# Binder design against prefoldin subunit alpha

The target was prefoldin subunit alpha from unclassified Candidatus Bathyarchaeota.

Target sequence: MSQEQERQLRRLVTEIRMMEGTVQMLEQRLQLLNATVAELRLAQGSLGDLRDVEPESNLLVPVGGGVFVNARLGDISKIVVGVGAGVSVEMGHEEAAGDIGERLQEMEKAQESVQEQLGQIYAQLETHQGMAERLSAEIQNAIQGAR

Starting minibinder sequence: MSKVEKLLKAAKDFLDKLKELYDEFDDEAKSLYQGIKAQYKQMKETKDEKLQRLYFAIIILTAKELAVSAAKVNPNLGQQVDALYQELIATLNQ

Folding the sequences together gives this model.
């Protein structure tokens, strides 16, 4: 009886450790997705704002190595959009906004999926922790009762 | 507080926290910090809210570059800057 309870507790502890590792991995992925979603929302909003910004507005442009140059906002009728693998494509403003919107939807969907997975594993973790706490108390009571 | 006022506060808080790390930065990271500071000054000086939001977007992009640069100096420093970057970009969801 006590030996069986100790085996059960060891199994629960092992399962809890595995779930904690999965939580850490999913939390890291969620943090990256949150940042990516926020960056895409920033791009989407910036494209919208560009339509109404006064031409020749001043911008600071980083050119590498911590060097910045002053520049003026030019023609915004065509937008250069990075499409992955180090490739960029020039497209119209409406087309660029659509592309960013599609990417945003994909990342928001991934974000929701990870949040759901975290919710499920948090619930499982809480259940296993409760089981381990109850079993630990039973083992402790059995020890004190034998004394 | 207006949306732009929240962004201005977030950018200021970000710069204040980066200042505590400044001495650990190499020359590249220090220059990126100064660029963010200059961009923040432009953001404060204009009354055009759409331009202010664009300047904030540039601050965000430069902050991401700063986090990468800081990681080259020291992984722990990179993690600290990345945590501050994450706080800054989270402001966009408020």
């Amino acid at each position: 009886m006590s030996q069986e309870q100790e085996r059960q507790l060891r199994r629960l502890v092992t399962e809890i450790r595995m779930m904690e590792g999965t939580v850490q991995m999913l939390e890291q992925r969620l943090q990256l997705l949150n940042a990516t979603v926020a960056e895409l929302r920033l791009a989407q909003g910036s494209l919208g704002d560009l339509r109404d910004v006064e031409p020749e507005s001043n911008l600071l442009v980083p050119v590498g190595g911590g060097v910045f140059v002053n520049a003026r906002l030019g023609d915004i009728s065509k937008i250069v959009v990075g499409v992955g693998a180090g490739v960029s494509v020039e497209m119209g403003h409406e087309e660029a906004a659509g592309d960013i919107g599609e990417r945003l939807q994909e990342m928001e969907k991934a974000q929701e999926s990870v949040q759901e997975q975290l919710g499920q594993i948090y619930a499982q973790l809480e259940t296993h922790q409760g089981m381990a706490e109850r079993l630990s108390a039973e083992i402790q009571n059995a020890i004190q009762g034998a004394r | 507080m207006s949306k732009v006022e929240k962004l201005l506060k977030a950018a200021k808080d970000f710069l204040d926290k980066l200042k505590e790390l400044y001495d650990e930065f190499d020359d590249e990271a220090k220059s990126l910090y100064q660029g963010i500071k200059a961009q923040y000054k432009q953001m404060k000086e204009t009354k055009d809210e759409k331009l202010q939001r664009l300047y904030f977007a540039i601050i965000i992009l430069t902050a991401k570059e700063l986090a990468v640069s800081a990681a080259k100096v020291n992984p722990n420093l990179g993690q600290q800057v990345d945590a501050l970057y994450q706080e800054l970009i989270a402001t966009l969801n408020q």

All structures and binding outcomes here were computed, not measured.

## Mutant 1: p.Asp48Asn + p.Leu54Ile

The p.Asp48Asn + p.Leu54Ile mutant was predicted to bind about as strongly as the starting design, which remained the current lead. Binder Asp48, in a loop, had made no stable target contact, while Leu54, in helix 3, had rested against target Leu50. The changes removed a charge and moved a hydrophobic branch nearer the backbone, but the mutant could not be placed reliably on the target.

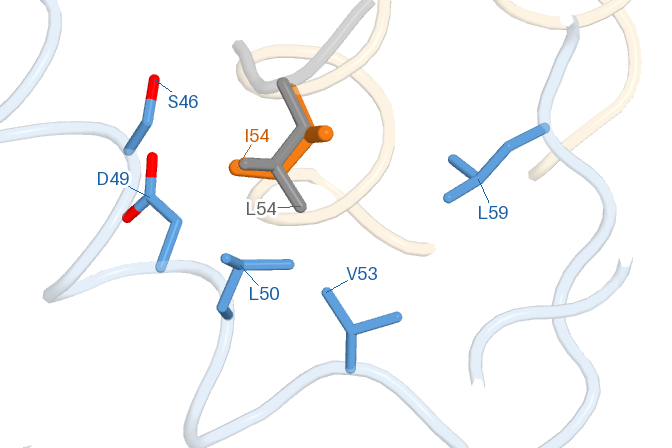
The binder's p.Leu54Ile change near target Asp49 and Leu50, with the old side chain gray, the new one orange and target residues blue. In every panel, a dashed line is a polar contact in that particular model; a bond that most other predictions lack is treated as absent in the text.

## Mutant 2: p.Leu32Glu + p.Glu65Asp

Carrying p.Leu32Glu + p.Glu65Asp, the binder was expected to bind much as before, and neither change was kept. Binder Leu32, in helix 2, had covered target Gly66 and Phe68, while Glu65, in helix 3, had grazed target Pro62. A carboxylate would ordinarily suit the Phe68 patch poorly, and the uncertain model left the tolerance unexplained.

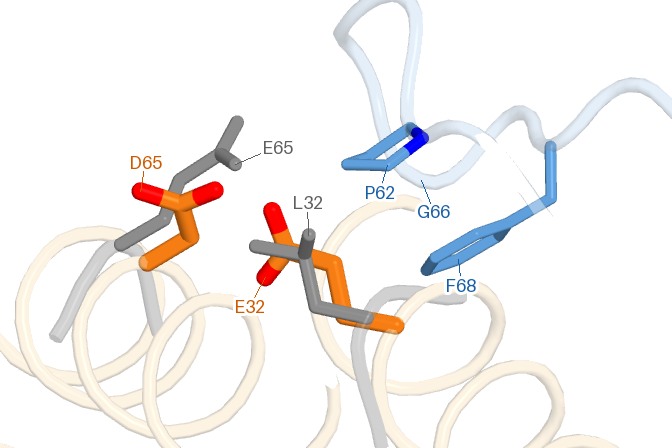
Binder changes p.Leu32Glu + p.Glu65Asp near target Pro62, Gly66 and Phe68.

## Mutant 3: p.Leu32Gln + p.Lys50Arg

The p.Leu32Gln + p.Lys50Arg pair left predicted binding potency about unchanged and was set aside. Binder Lys50, in helix 3, had formed a salt bridge with target Asp52. Arginine preserved that positive charge, while glutamine made binder position 32 polar. No dependable pose showed their contacts.

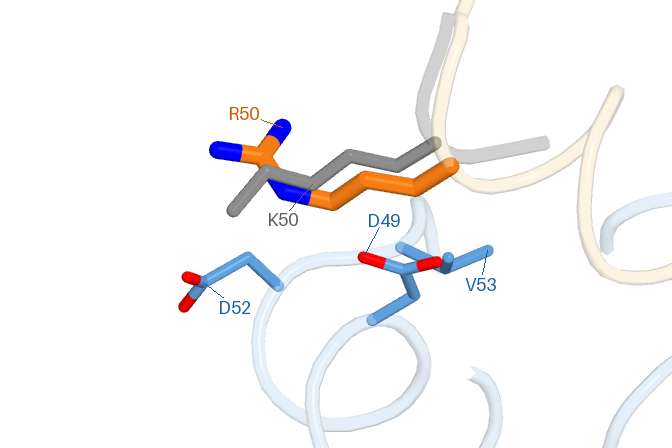
Binder change p.Lys50Arg beside target Asp49 and Asp52.

## Mutant 4: p.Ile60Lys + p.Leu92Ile

The p.Ile60Lys + p.Leu92Ile mutant was predicted to bind less strongly, so the current lead stood. Binder Ile60 in helix 3 and Leu92 in helix 4 had both pressed against Leu42 on a target helix. Burying a charge there may have been costly, although the new geometry was uncertain and neither change was tested alone.

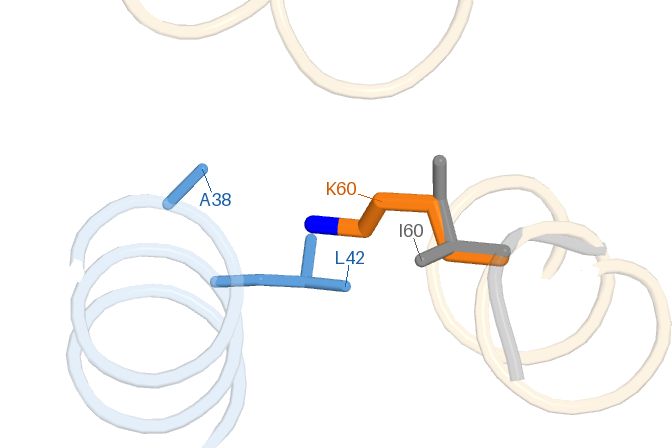
Binder change p.Ile60Lys, overlaid on the earlier design's pose, near target Ala38 and Leu42.

## Mutant 5: p.Glu65Arg + p.Ile89Leu

With p.Glu65Arg + p.Ile89Leu, the binder was expected to engage the target less readily, and the pair was dropped. One change reversed a charge near target Pro62; the other reshaped a helix 4 side chain that had lain against target Ala38. Without a trustworthy pose, the cause remained open.

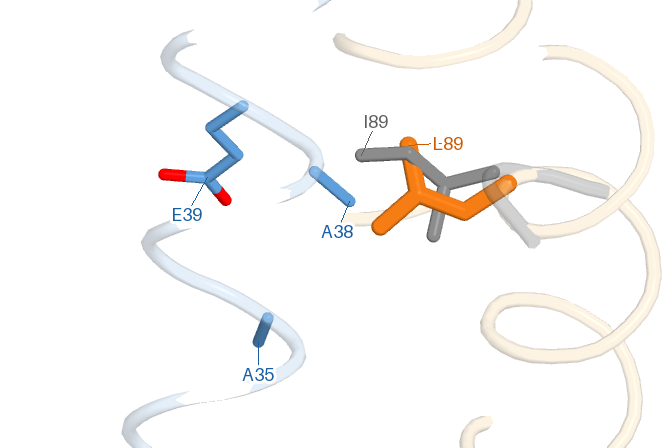
Binder change p.Ile89Leu near target Ala35, Ala38 and Glu39.

## Mutant 6: p.Glu65Arg + p.Leu92Lys

The p.Glu65Arg + p.Leu92Lys pair made little difference to computed binding potency and was not retained. Binder Arg65 found no lasting partner, but Lys92 still leaned on target Leu42, presumably through its hydrocarbon stem. Binder Asn93 gained a hydrogen bond to the backbone of target Ala38, while helix 2 lost packing against target Gly65 and Gly66. These effects may have cancelled.

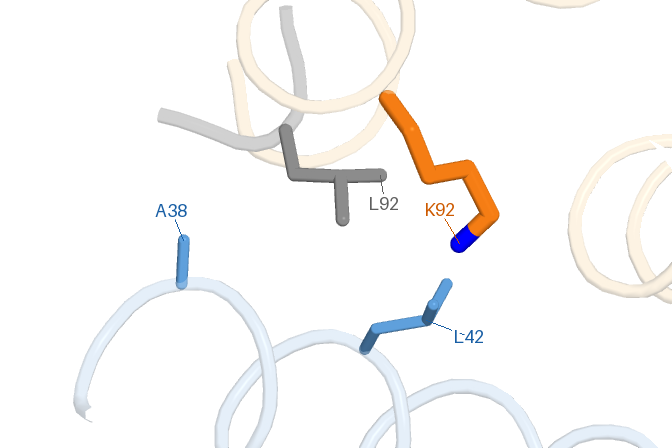
Binder change p.Leu92Lys beside target Ala38 and Leu42.

## Mutant 7: p.Lys50His + p.Leu54Ile

The p.Lys50His + p.Leu54Ile mutant was predicted to bind more strongly and became the current lead. Binder His50 gave up lysine's salt bridge to target Asp52 and hydrogen-bonded to target Asp49, still packing against both. Binder Ile54 reached target Ser46 and Asp49 as well as Leu50. Elsewhere, binder Leu61 met target Leu42, and binder Tyr85 lost its hydrogen bond to target Glu39.

The compact ring and branched side chain plausibly fitted this helical surface more closely. Since Ile54 had brought no gain alongside Asn48 in mutant 1, histidine or the combination seemed the likelier cause.

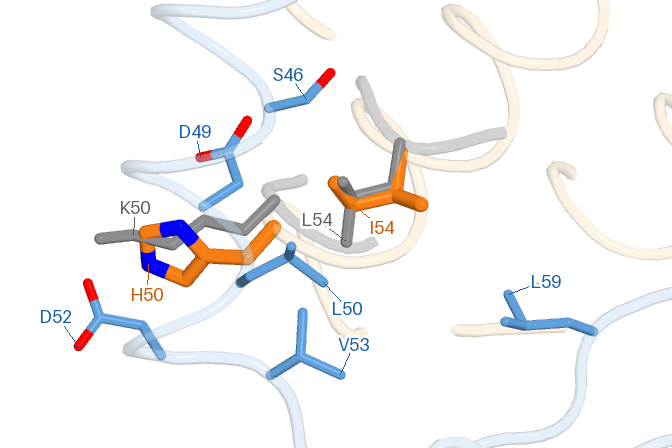
Binder changes p.Lys50His + p.Leu54Ile near target Ser46, Asp49, Leu50 and Asp52.

## Mutant 8: p.Asp48Ser + p.Tyr85Phe

Given p.Asp48Ser + p.Tyr85Phe, the binder was expected to bind far less readily, and both changes were discarded. Binder Asp48 had only brushed target Asp52, Val53 and Glu54, and Tyr85, in helix 4, had scarcely reached target Glu39. Such faint contacts did not explain the large cost of trimming these side chains, and the mutant's placement was unresolved.

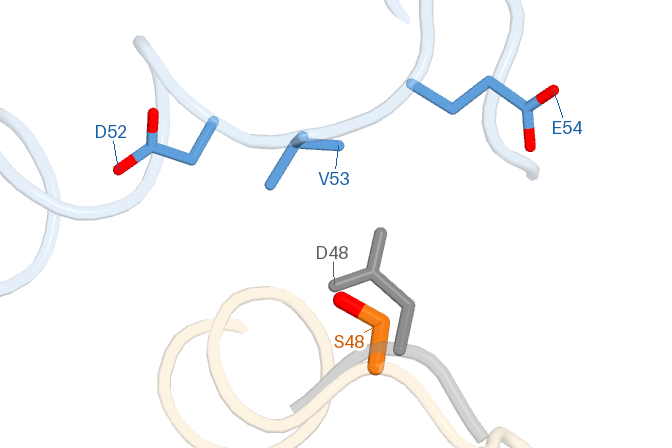
Binder change p.Asp48Ser near target Asp52, Val53 and Glu54.

## Mutant 9: p.Ile54Arg + p.Leu92Trp

The p.Ile54Arg + p.Leu92Trp pair sharply reduced predicted binding potency and was rejected. Binder Ile54 had nestled against target Ser46, Asp49 and Leu50, a site that a long, charged arginine may have overfilled. Tryptophan also added bulk beside target Leu42. No reliable complex emerged to distinguish these possibilities.

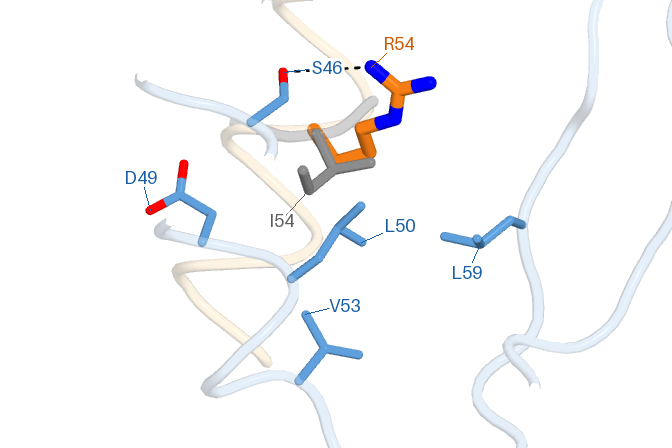
Binder change p.Ile54Arg among target Ser46, Asp49, Leu50 and Leu59.

## Mutant 10: p.Leu51Ala + p.Tyr85His

The p.Leu51Ala + p.Tyr85His mutant was predicted to bind about as strongly as the current lead, which stayed. Binder Leu51, in helix 3, had contacted target Val53 and Ser57; alanine merely skimmed Val53, and His85 had no consistent partner. Binder Ile89 and Leu92 lost their packing, but His50 gained contact with target Val53, perhaps compensating in part.

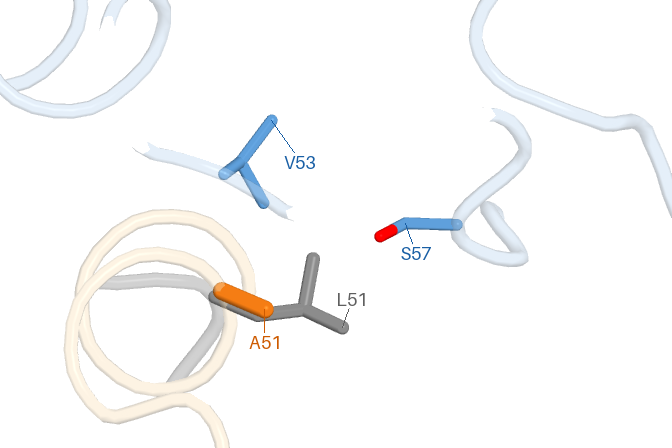
Binder change p.Leu51Ala beside target Val53 and Ser57.

## Mutant 11: p.His50Lys + p.Ala57Pro

Bearing p.His50Lys + p.Ala57Pro, the binder was expected to bind far less readily, and the pair was abandoned. Binder His50 had hydrogen-bonded to target Asp49, and Ala57 had sat against target Leu42. Proline lacks a backbone amide hydrogen and may have distorted helix 3, though losing histidine could also have mattered. The model was too uncertain to tell.

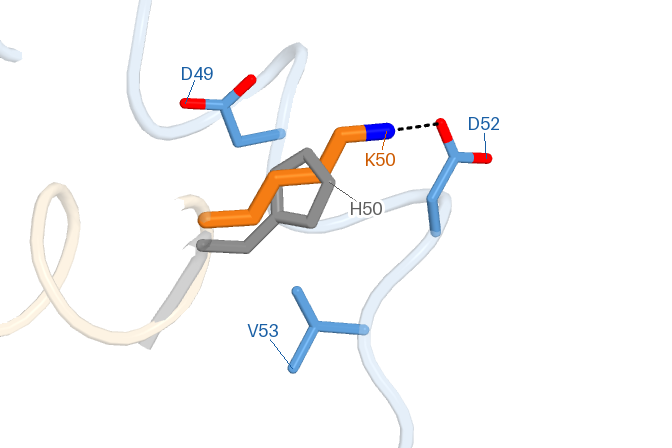
Binder change p.His50Lys near target Asp49, Asp52 and Val53.

## Mutant 12: p.Leu61Lys + p.Lys64Gln

The p.Leu61Lys + p.Lys64Gln pair left modelled binding potency roughly level and was not adopted. Within binder helix 3, Lys61 abandoned leucine's contact with target Leu42 and took over Lys64's salt bridge to target Glu39, to which Gln64 now hydrogen-bonded. Binder Gln39 also gained a hydrogen bond to the backbone of target Leu60. The target's acid apparently accepted a positive partner from either helical turn.

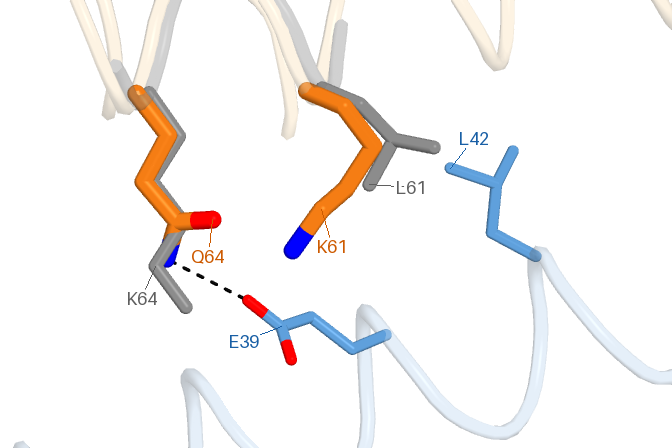
Binder changes p.Leu61Lys + p.Lys64Gln near target Glu39 and Leu42.

## Mutant 13: p.Ser31Asn + p.Asn93Val

The p.Ser31Asn + p.Asn93Val mutant was predicted to bind about as strongly and did not replace the current lead. In binder helix 2, Asn31 lay against target Gly66 as serine had. In helix 4, valine gave up only a glancing contact with target Arg41, consistent with the similar outcome.

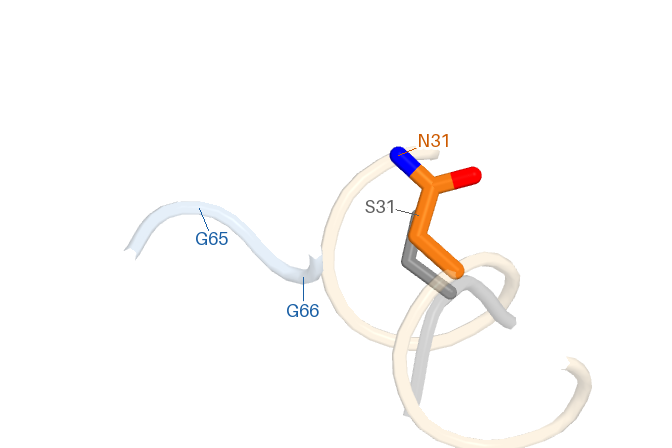
Binder change p.Ser31Asn beside target Gly65 and Gly66.

## Mutant 14: p.Asp48Asn + p.Glu65Met

With p.Asp48Asn + p.Glu65Met, the binder was expected to bind more readily and became the current lead. Binder Asn48 hydrogen-bonded to the backbone of target Asp52, its amide offering a donor that aspartate lacked. Binder Met65 laid a nonpolar side chain on target Pro62, where glutamate had held no stable contact. Binder Gln39 bonded to the backbone of target Leu60 and Ile58 met target Leu59, while Leu61 left target Leu42.

Both changes made chemical sense, but neither could be credited alone. Asn48 in mutant 1 and the Gln39 bond in mutant 12 had each appeared without a gain.

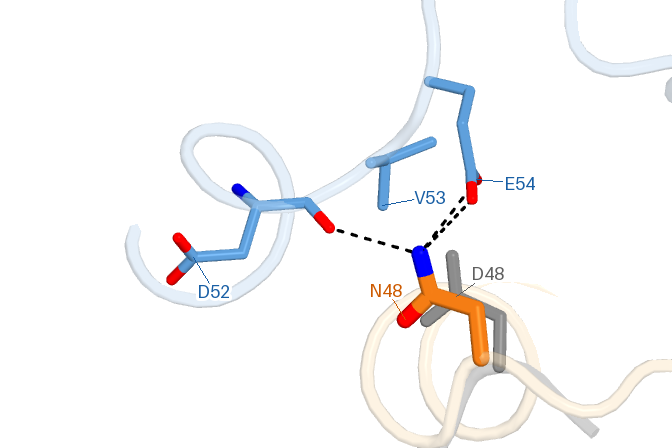
Binder change p.Asp48Asn near target Asp52, Val53 and Glu54.

## Mutant 15: p.Gln42Tyr + p.His50Lys

The p.Gln42Tyr + p.His50Lys pair greatly lowered computed binding potency and was dropped. In binder helix 2, Tyr42 replaced glutamine's marginal contacts with packing on target Asn58 and Leu60 and a hydrogen bond to target Asn70. Binder Lys50 traded the hydrogen bond to target Asp49 for a salt bridge to Asp52. However, binder Gln39 and Asn48 lost their bonds to the target backbone, and Gln39 its packing on target Leu60. Those losses may have outweighed the additions.

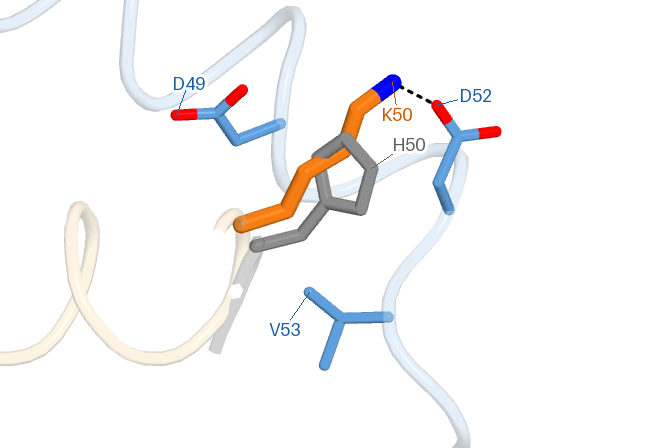
Binder change p.His50Lys beside target Asp49 and Asp52.

## Mutant 16: p.Ser31Gly + p.Leu92Tyr

The p.Ser31Gly + p.Leu92Tyr mutant was predicted to bind more strongly and became the current lead. Binder Gly31 only grazed target Gly66 and Phe68, whereas serine had rested on Gly66. Binder Tyr92 maintained the contact with target Leu42, which Leu61 rejoined. Binder Gln42 settled against target Leu60 and Asn93 hydrogen-bonded to the backbone of target Ala38, although Ile58 lost target Leu59. Removing bulk at one site and adding it at another may have seated the helices better.

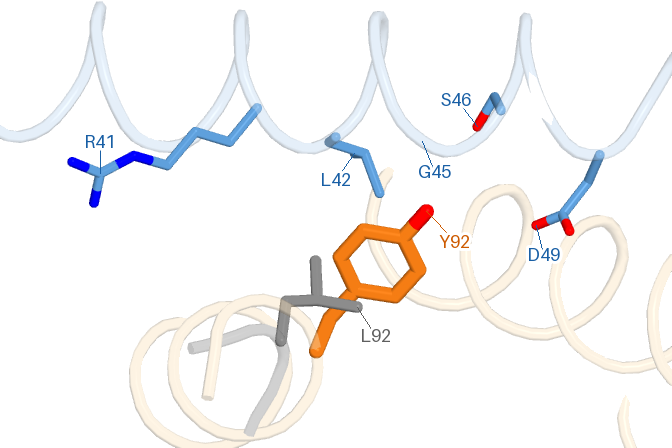
Binder change p.Leu92Tyr near target Arg41, Leu42, Gly45 and Ser46.

## Mutant 17: p.Gln42Phe + p.His50Arg

Carrying p.Gln42Phe + p.His50Arg, the binder was expected to bind less readily, and the current lead stood. Binder Phe42 spread from target Leu60 onto Asn58 and Leu59, and Arg50 formed salt bridges with target Asp49 and Asp52. Binder Ile54 and Tyr92 also gained contacts. Yet histidine's hydrogen bond was gone, as was that from binder Gln39 to the backbone of target Leu60. As in mutant 15, an aromatic neighbour may have displaced Gln39, though the two changes were not separated.

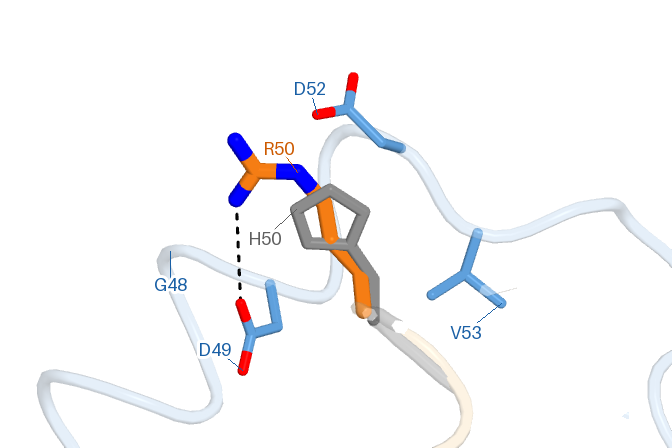
Binder change p.His50Arg near target Asp49, Asp52 and Val53.

## The resulting design

Mutant 16 was best overall, carrying p.Ser31Gly + p.Asp48Asn + p.Lys50His + p.Leu54Ile + p.Glu65Met + p.Leu92Tyr. Its predicted binding was far better than the starting design's, and its interface was modelled with confidence.

Final sequence: MSKVEKLLKAAKDFLDKLKELYDEFDDEAKGLYQGIKAQYKQMKETKNEHLQRIYFAIIILTAKMLAVSAAKVNPNLGQQVDALYQELIATYNQ

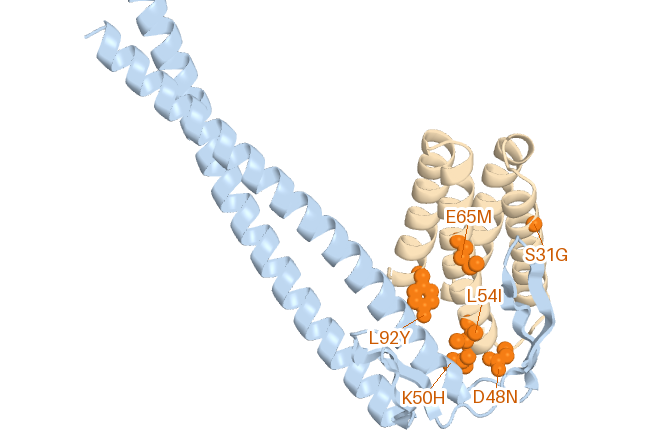
The whole final complex, with the target pale blue, the binder pale orange and side chains differing from the start as orange spheres.

## What this target wants from a binder

The predictions favored nonpolar cover for target Leu42, supplied by binder Ala57, Ile60, Leu61 and the ring of Tyr92, with Ile89 on nearby target Ala38. Hydrophobic binder residues also served elsewhere: Ile54 on target Leu50, Met65 on target Pro62, and Leu32, assisted by Thr62, on target Phe68.

Around that packing, they favored well-placed polar groups. Binder His50 and Arg53 engaged target Asp49, and a lysine at binder position 64 or 61 paired with target Glu39. Binder Gln39, Asn48, Tyr55 and Asn93 hydrogen-bonded to the target backbone.

The predictions disfavored mutants with Arg54 or Lys60 in the binder's packed sites, proline at 57, or an aromatic residue at 42 combined with lysine or arginine at 50. The pairs p.Asp48Ser + p.Tyr85Phe and p.Glu65Arg + p.Ile89Leu also lost ground, for unclear reasons. Because changes always came in pairs, these cautions applied most firmly to the combinations. Extra salt bridges and broader packing did not guarantee stronger predicted binding when existing hydrogen bonds were lost.